Engineer: Which surface does the nanobody cover on our target, a type II toxin-antitoxin RelE/ParE family toxin from an unclassified Bifidobacterium?
The target sequence is: MKAKNRSGSYKVEILPSALRDVEQIVTYIAKSLENRSAALRYADNFYTTFEDLAQLPYSRPLYGAPGTLIHEYRRESVGNYEIFYWIEEAPRQVTVARVIYARRDISKQLK
The starting nanobody is: QVQLQESGGGLVQAGGSLRLSCAASGSTLFLLDVGWYRQAPGKEREFVAGITRRGTTNYADSVKGRFTISRDNDTVYLQMNSLKPEDTAVYYCAALRKLGPLDSAEPDYWGQGTQVTVSS

Predicted structure:
């Protein structure tokens, strides 16, 4: 199967679930760990990573066995956290579904 | 869902100043591009000012030099100086979840609006 034009700008949509994940992570770092500067750095790193997905979304590894999930998820790491997203080529859209601490049972966090 | 709340509207004389604030539920505003829009009676809603997550700003020509958009981690502000009666409108805070090319996308979230009235 020949590669399509998979480079260039994709639209990136952040689902409410992923926004909540980021909020919980940043709040935990800022308030529970009392480290606002680290919280802002993590937030900036998430945001930069989301922007990078707009350019080369297929460059990241697939997650999960084929056919076990509703979407063909891919994953990207930011520190101790993993970003889970899928790609819809027709609308040229990347959808960020979750941001999960890497040591959790990820299969229970994705659909 | 992100819920946006505007504050700071009111009645002011021409030449006066007001400062509008926009906050989001759950303190996630720092991840979003945010804009101010306004709608005067009988007119379409129009863009006023925007600020990206990284602090890059842009303004409608009609307000450039008089209005300043700024942000901290949890709040976006619109400082409105040298107000004119034609600035009278309902002002809306709006935010975008989508990231992508530099084209203008329609905002994903809207606040309820705050009335600004500039008397002559």
């Amino acid at each position: 199967m020949k590669a399509k034009n998979r480079s260039g700008s994709y639209k990136v949509e952040i689902l409410p679930s992923a926004l909540r994940d980021v909020e919980q992570i940043v709040t935990y770092i800022a308030k529970s760990l009392e480290n606002r500067s680290a919280a802002l750095r993590y937030a900036d790193n998430f945001y930069t990573t989301f922007e990078d997905l707009a350019q080369l979304p297929y460059s990241r590894p697939l997650y999960g066995a084929p056919g076990t999930l509703i979407h063909e998820y891919r994953r990207e790491s930011v520190g101790n956290y993993e970003i889970f997203y899928w790609i819809e080529e027709a609308p040229r859209q990347v959808t960020v579904a979750r941001v999960i601490y890497a040591r959790r049972d990820i299969s229970k966090q994705l659909k | 869902q992100v819920q946006l709340q505007e504050s700071g509207g009111g009645l002011v004389q021409a030449g006066g100043s007001l400062r509008l604030s926009c906050a989001a539920s759950g303190s996630t505003l720092f991840l979003l591009d945010v804009g101010w829009y306004r709608q005067a009676p009988g007119k379409e809603r129009e863009f006023v000012a925007g600020i990206t997550r990284r602090g890059t700003t842009n303004y409608a020509d009609s307000v450039k030099g008089r209005f300043t958009i700024s942000r901290d981690n949890d709040t976006v502000y619109l400082q409105m100086n040298s107000l004119k009666p034609e600035d009278t409108a309902v002002y809306y805070c709006a935010a975008l979840r989508k990231l992508g090319p530099l084209d203008s996308a329609e905002p994903d979230y809207w606040g309820q609006g705050t009335q600004v009235t500039v008397s002559s």

Analyst: The site spans helices and an adjoining stretch of strand, mixing hydrophobic and acidic side chains. Every structure here, and every gain, loss or tie, is a computational estimate rather than a measurement. Numbering runs sequentially along each chain, with no antibody scheme. The starting nanobody, which the model cannot place reliably, is our first baseline.

Engineer: What does the first round give, with L32D in CDR1 and L99S in CDR3?

Analyst: The pair is predicted to diminish binding. Both mutations make a hydrophobic position polar, but neither design docks convincingly, so contacts offer no explanation.

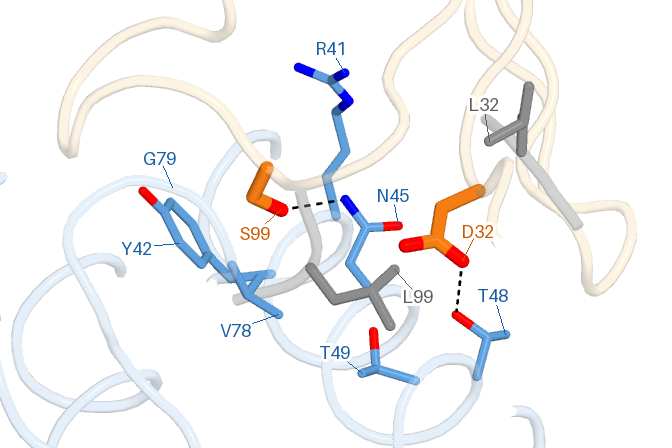
L32D and L99S near target Y42, N45 and T48, with the old binder overlaid on the new pose, old side chains gray, new ones orange and target residues blue. Each close-up shows one of several predicted models, with close polar atoms joined by dashes; the text follows the consensus of the predictions, so the two can differ.

Engineer: What about L32Y with G100R in CDR3?

Analyst: That variant is less likely to bind, by the model. Both side chains grow, and the placement stays too uncertain to say why it suffers.

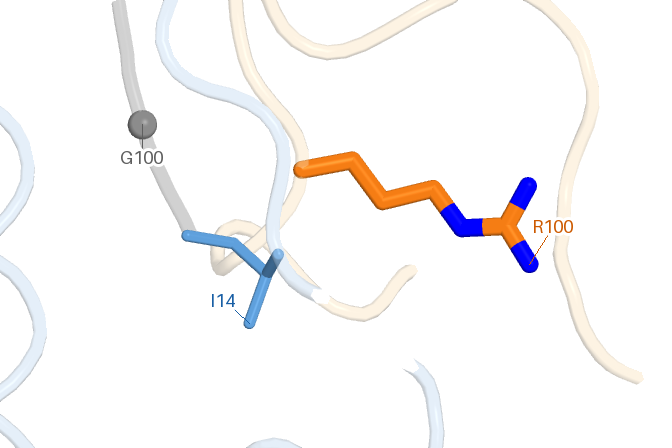
G100R near target I14, with the old binder overlaid on the new pose.

Engineer: And R54Q in CDR2 with R97Q in CDR3?

Analyst: These are predicted to diminish binding. Losing positive charge could hurt beside an acidic surface, though without a dependable pose that is conjecture.

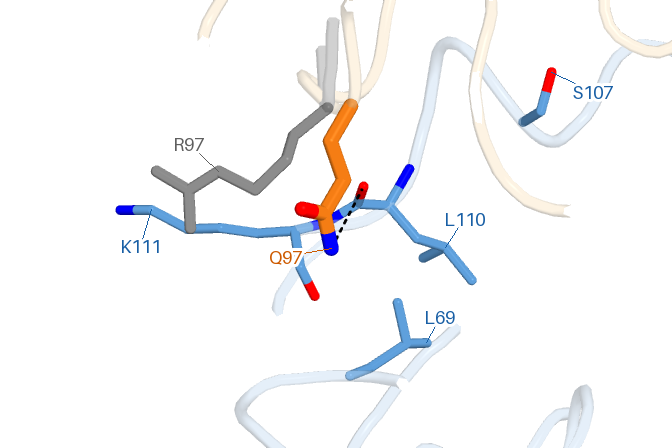
R97Q near target L69, L110 and K111, with the old binder overlaid on the new pose.

Engineer: How do T28K in CDR1 and K98Y in CDR3 fare?

Analyst: By the model, the nanobody becomes less likely to bind. One loop gains a lysine and the other loses one, with still no trustworthy interface to interpret.

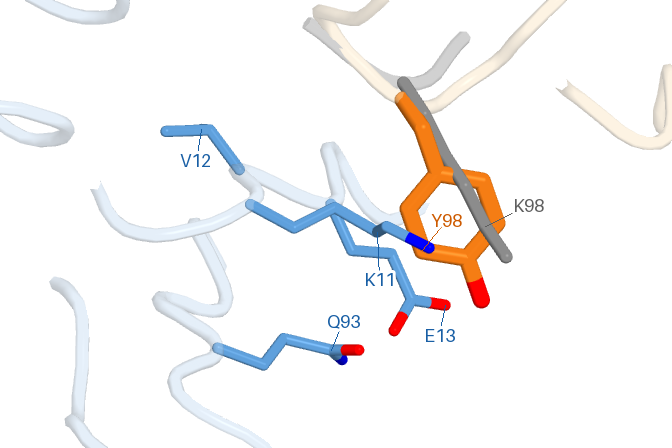
K98Y with target K11, V12, E13 and Q93.

Engineer: What happens with D33P in CDR1 and D103S in CDR3?

Analyst: Together they are predicted to boost binding greatly, and both enter the baseline. A defined pose emerges, although neither new residue holds a consistent target contact. Removing the aspartates may ease repulsion from the acidic site, and proline may stiffen CDR1, but their contributions cannot be separated.

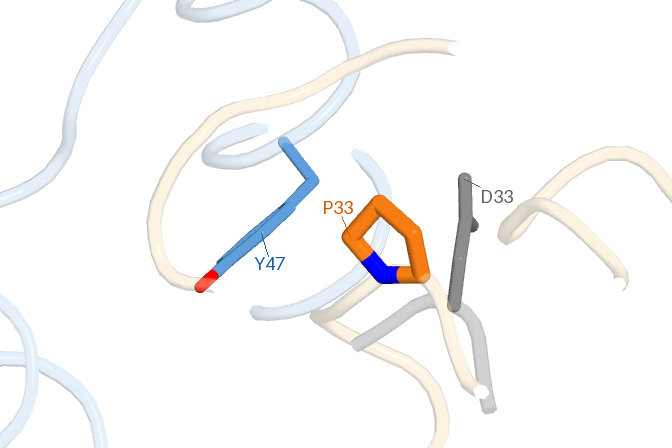
D33P with target Y47.

Engineer: On that baseline, what do T28K and L32D do?

Analyst: They are predicted to diminish binding sharply, and the pose becomes unreliable. Binder T28 only grazes target V26 in the baseline, while binder L32 rests against target L19 and Y47. A charged aspartate probably suits that hydrophobic patch poorly, though the lysine may also contribute.

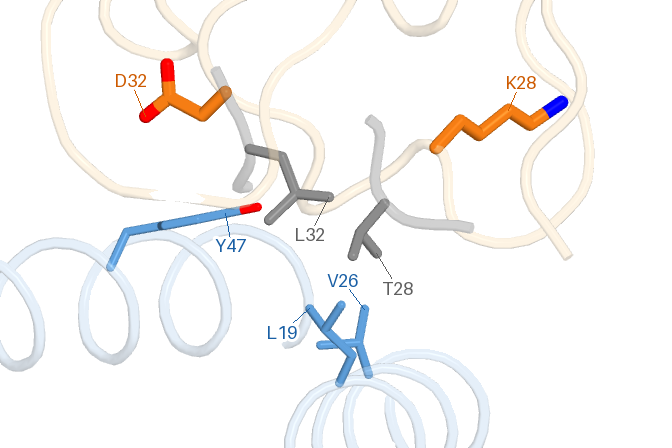
T28K and L32D with target L19, V26 and Y47.

Engineer: What about S27T and F30D, both in CDR1?

Analyst: The result is much less likely to bind, by the model. Threonine sits more snugly against target E23 than serine does, but aspartate gives up the phenylalanine's contact with target L40. Losing hydrophobic contact while adding negative charge is a plausible cause.

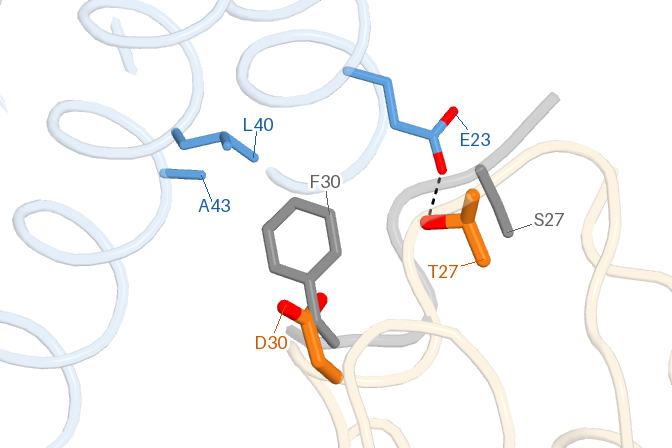
S27T and F30D with target E23, L40 and A43.

Engineer: And F30Y with K98P?

Analyst: This combination is predicted to diminish binding severely. The model can no longer place the nanobody with confidence. Tyrosine adds a hydroxyl to the ring that meets target L40, while proline removes binder K98's salt bridge to target E13 and constrains the CDR3 backbone. Either could be responsible.

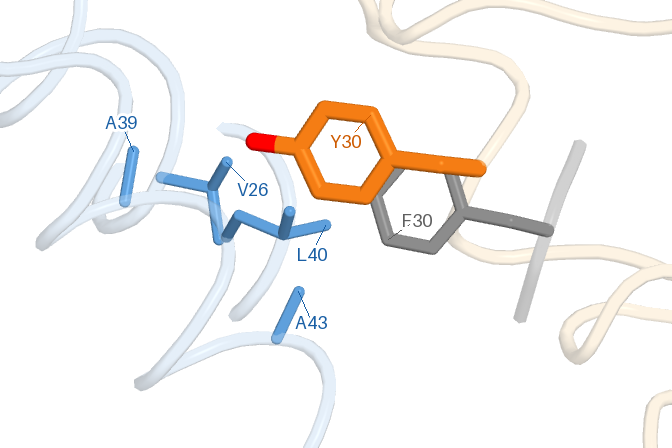
F30Y with target V26, A39, L40 and A43.

Engineer: How does F30S with L99F turn out?

Analyst: By the model, it is far less likely to bind. Serine loses the contact with target L40. Binder L99 makes a backbone hydrogen bond with target V12 and nestles among target V12, I14 and F50. Phenylalanine keeps all that and also reaches target Y47 and E51, while binder T28 settles against target V26. The extra contacts may fail to offset losing F30, or the larger ring may itself fit poorly.

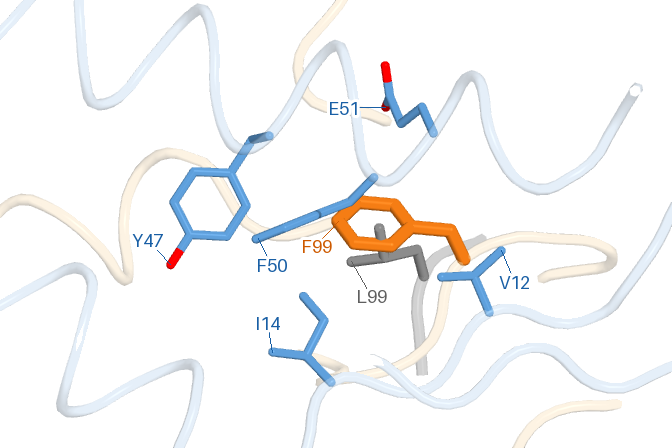
L99F with target V12, I14, Y47, F50 and E51.

Engineer: What of G26E in CDR1 with L99Y?

Analyst: They are predicted to diminish binding substantially. Where glycine only brushes target E23, glutamate brings a like charge close, which probably repels. Tyrosine keeps the leucine's contacts and adds target E51. Elsewhere, binder T52 gains a hydrogen bond to target E51 and binder P101 meets target S9, but binder R53 and K98 lose their close fit against target Y47 and E13, respectively. Repulsion and a shifted fit could both matter.

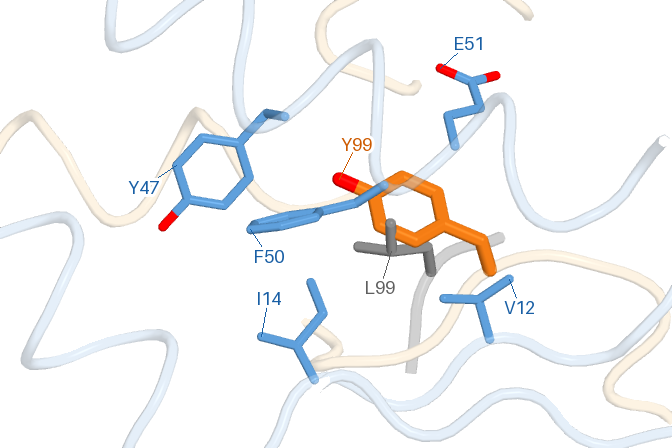
L99Y with target V12, I14, Y47, F50 and E51.

Engineer: What do L29I in CDR1 and A105G in CDR3 give?

Analyst: The nanobody is more likely to bind, by the model, so both join the baseline. Neither position consistently touches the target, before or after. However, binder S27 and the backbone of binder T28 gain hydrogen bonds to target E23, and T28 leans on target V26. That suggests an indirect improvement in how CDR1 sits.

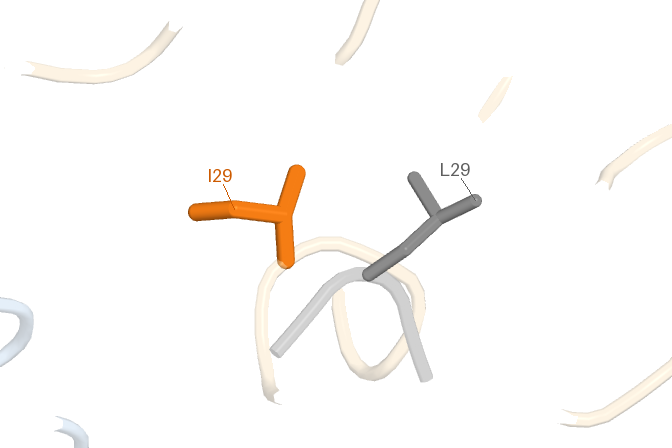
L29I, with no target residue near enough to draw.

Engineer: And L32N with L99I?

Analyst: The pair is predicted to diminish binding heavily, leaving no dependable pose. Asparagine puts a polar group where leucine meets target L19 and Y47. Isoleucine stays hydrophobic but branches nearer the backbone, which may alter the fit against target V12, I14, Y47 and F50. The damage cannot be assigned to either alone.

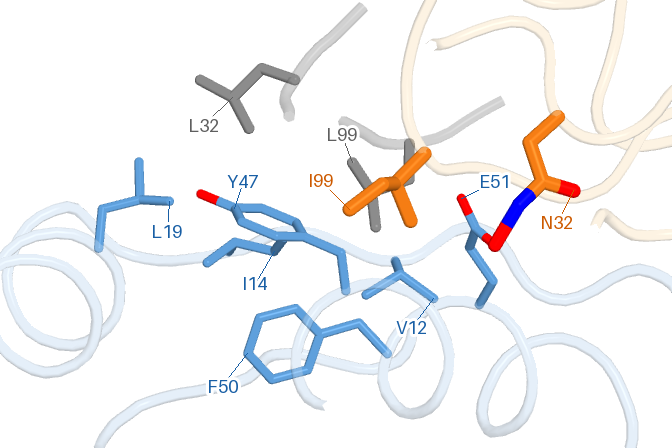
L32N and L99I with target V12, I14, L19, Y47 and F50.

Engineer: What happens with R53Q in CDR2 and R97Y?

Analyst: This variant is far less likely to bind, by the model, and its placement becomes uncertain. In the baseline, binder R53 forms salt bridges with target D44 and E51, hydrogen-bonds to T48 and lies against Y47. Binder R97 forms a salt bridge with target E13, hydrogen-bonds to the I14 backbone and stretches along P16 and L19. Neither replacement can supply the positive charge those acidic residues appear to favor.

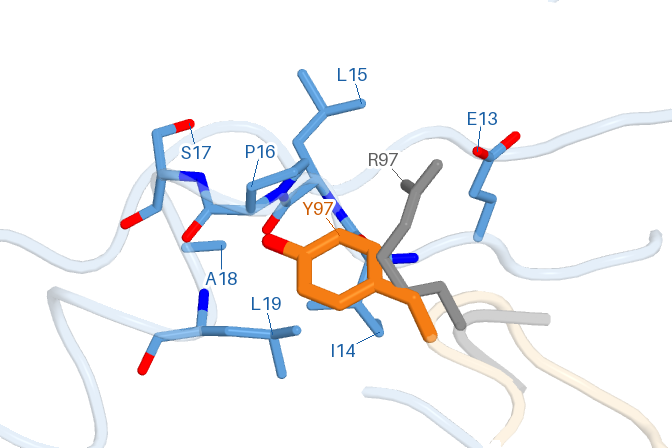
R97Y with target E13, I14, P16 and L19, the variant overlaid on the earlier design's pose.

Engineer: What about L96A in CDR3?

Analyst: It is predicted to boost binding and is carried into the baseline. Neither leucine nor alanine keeps a target contact, so contacts do not explain the gain. A smaller side chain might let the neighboring CDR3 residues settle better.

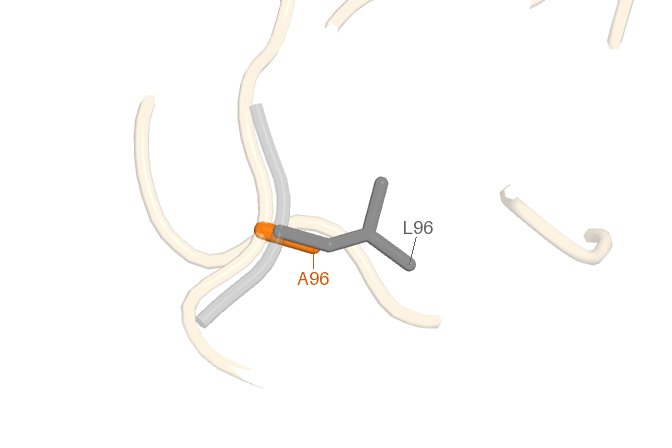
L96A, with no target residue near enough to draw.

Engineer: How do L32V and R97Q fare?

Analyst: They are predicted to diminish binding drastically, and the model loses its clear placement. Valine is hydrophobic but may be too short to reach target L19 and Y47, while glutamine cannot form the salt bridge with target E13. Both are plausible costs.

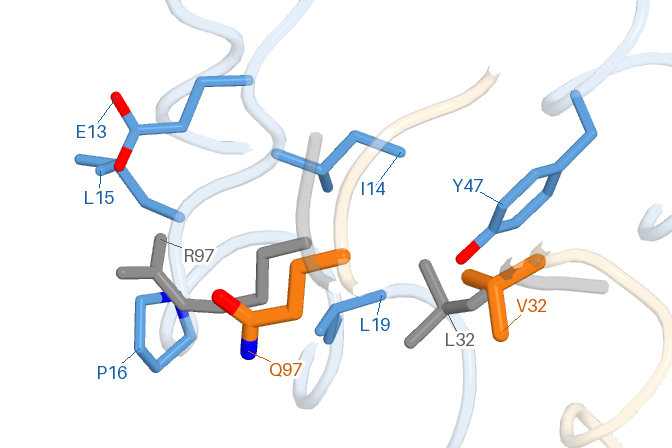
L32V and R97Q with target E13, I14, P16, L19 and Y47.

Engineer: And R53Y?

Analyst: Predicted binding is about unchanged, so the baseline stands. Tyrosine gives up the arginine's salt bridges and its bond to target T48, but hydrogen-bonds to target D44 and stays against Y47. Binder R54 gains a salt bridge with target D44 and a contact with Y47, possibly compensating, while binder S27 and T28 lose hydrogen bonds to target E23. Arginine at 53 thus looks replaceable when a neighbor supplies the charge.

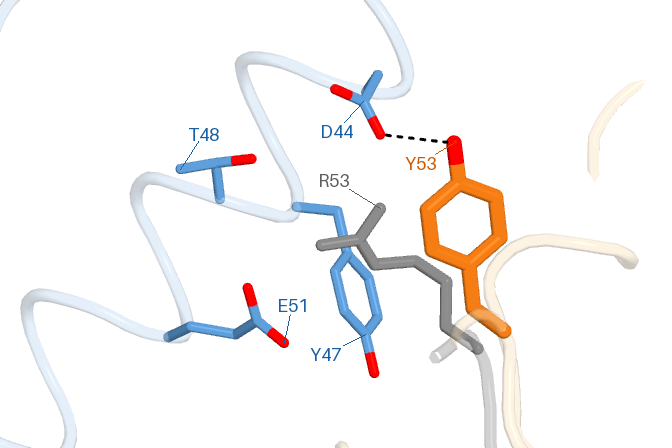
R53Y with target D44, Y47, T48 and E51.

Engineer: What does T28V do?

Analyst: By the model, the variant is about as likely to bind, and the baseline keeps threonine. The similarly shaped valine retains contact with target V22 and E23 and the backbone hydrogen bond to E23. It loses the side-chain bond to E23 and the contact with target V26, so those appear dispensable here.

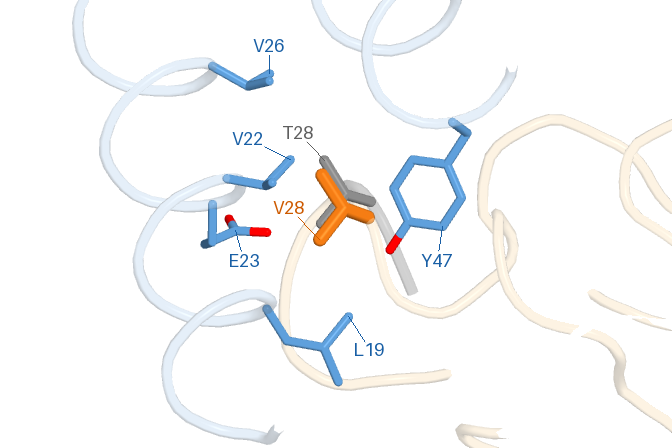
T28V with target L19, V22, E23, V26 and Y47.

Engineer: What about G100V and S104E, both in CDR3?

Analyst: They are predicted to boost binding, and both go into the baseline. Neither position has a lasting target contact before or after, and binder T28 loses some close contact with target E23 while keeping its hydrogen bonds. The contacts leave this gain unexplained, though valine could make the loop less floppy.

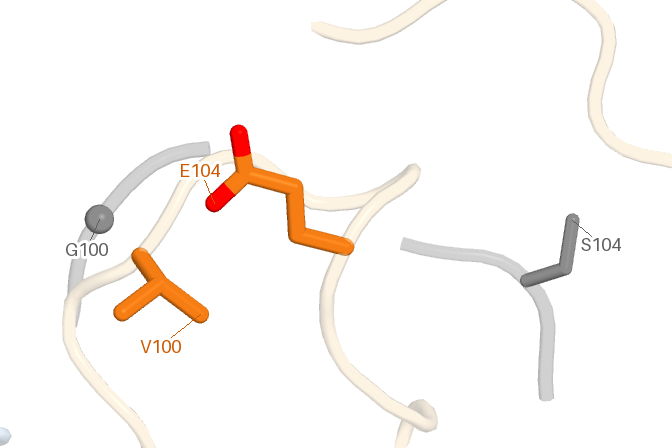
G100V and S104E, with no target residue near enough to draw.

Engineer: Which design is best overall?

Analyst: The one carrying L29I, D33P, L96A, G100V, D103S, S104E and A105G. By the model, it is far more likely to bind than the start, and its interface is confidently placed.
Its sequence is: QVQLQESGGGLVQAGGSLRLSCAASGSTIFLLPVGWYRQAPGKEREFVAGITRRGTTNYADSVKGRFTISRDNDTVYLQMNSLKPEDTAVYYCAAARKLVPLSEGEPDYWGQGTQVTVSS

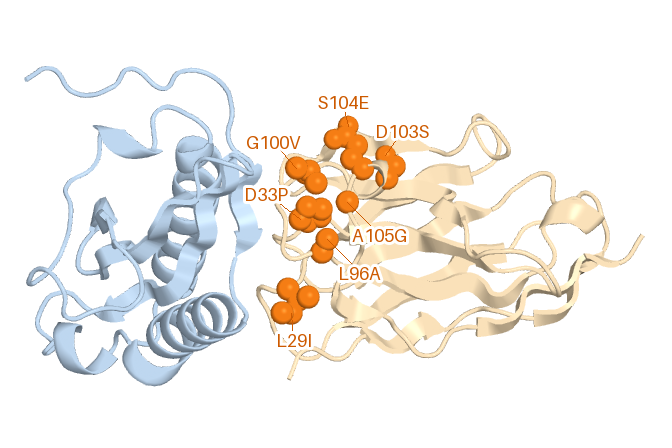
The final complex, with the target pale blue, the binder pale orange and side chains that differ from the start as orange spheres.

Engineer: So what does this target want from a binder?

Analyst: The predictions favor positive charge facing its acidic residues, with binder R97 and K98 beside target E13, R53 at target D44 and E51, and R54 at E51. They favor backbone pairing of binder R97 and L99 with target I14 and V12, and small hydrogen-bonding residues, binder S27 and T28, at target E23. Tyrosine at 53 and valine at 28 are tolerated.

Hydrophobic contacts complete the interface. Binder L31 and L32 cover target A43, Y47 and L19, binder Y109 also meets L19, and binder L99 fits against target V12, I14 and F50. The predictions favor keeping leucine at 32 and 99, arginine at 97 and phenylalanine at 30, although F30's contact with target L40 is not evident in the final design. Replacements at these positions always come paired with another mutation, so each preference is an inference.

Avoid acidic residues close to target E23 and polar groups on the hydrophobic patches. Every predicted gain comes from loop positions without a consistent target contact, so the predictions favor preserving the contacting side chains and adjusting the residues around them.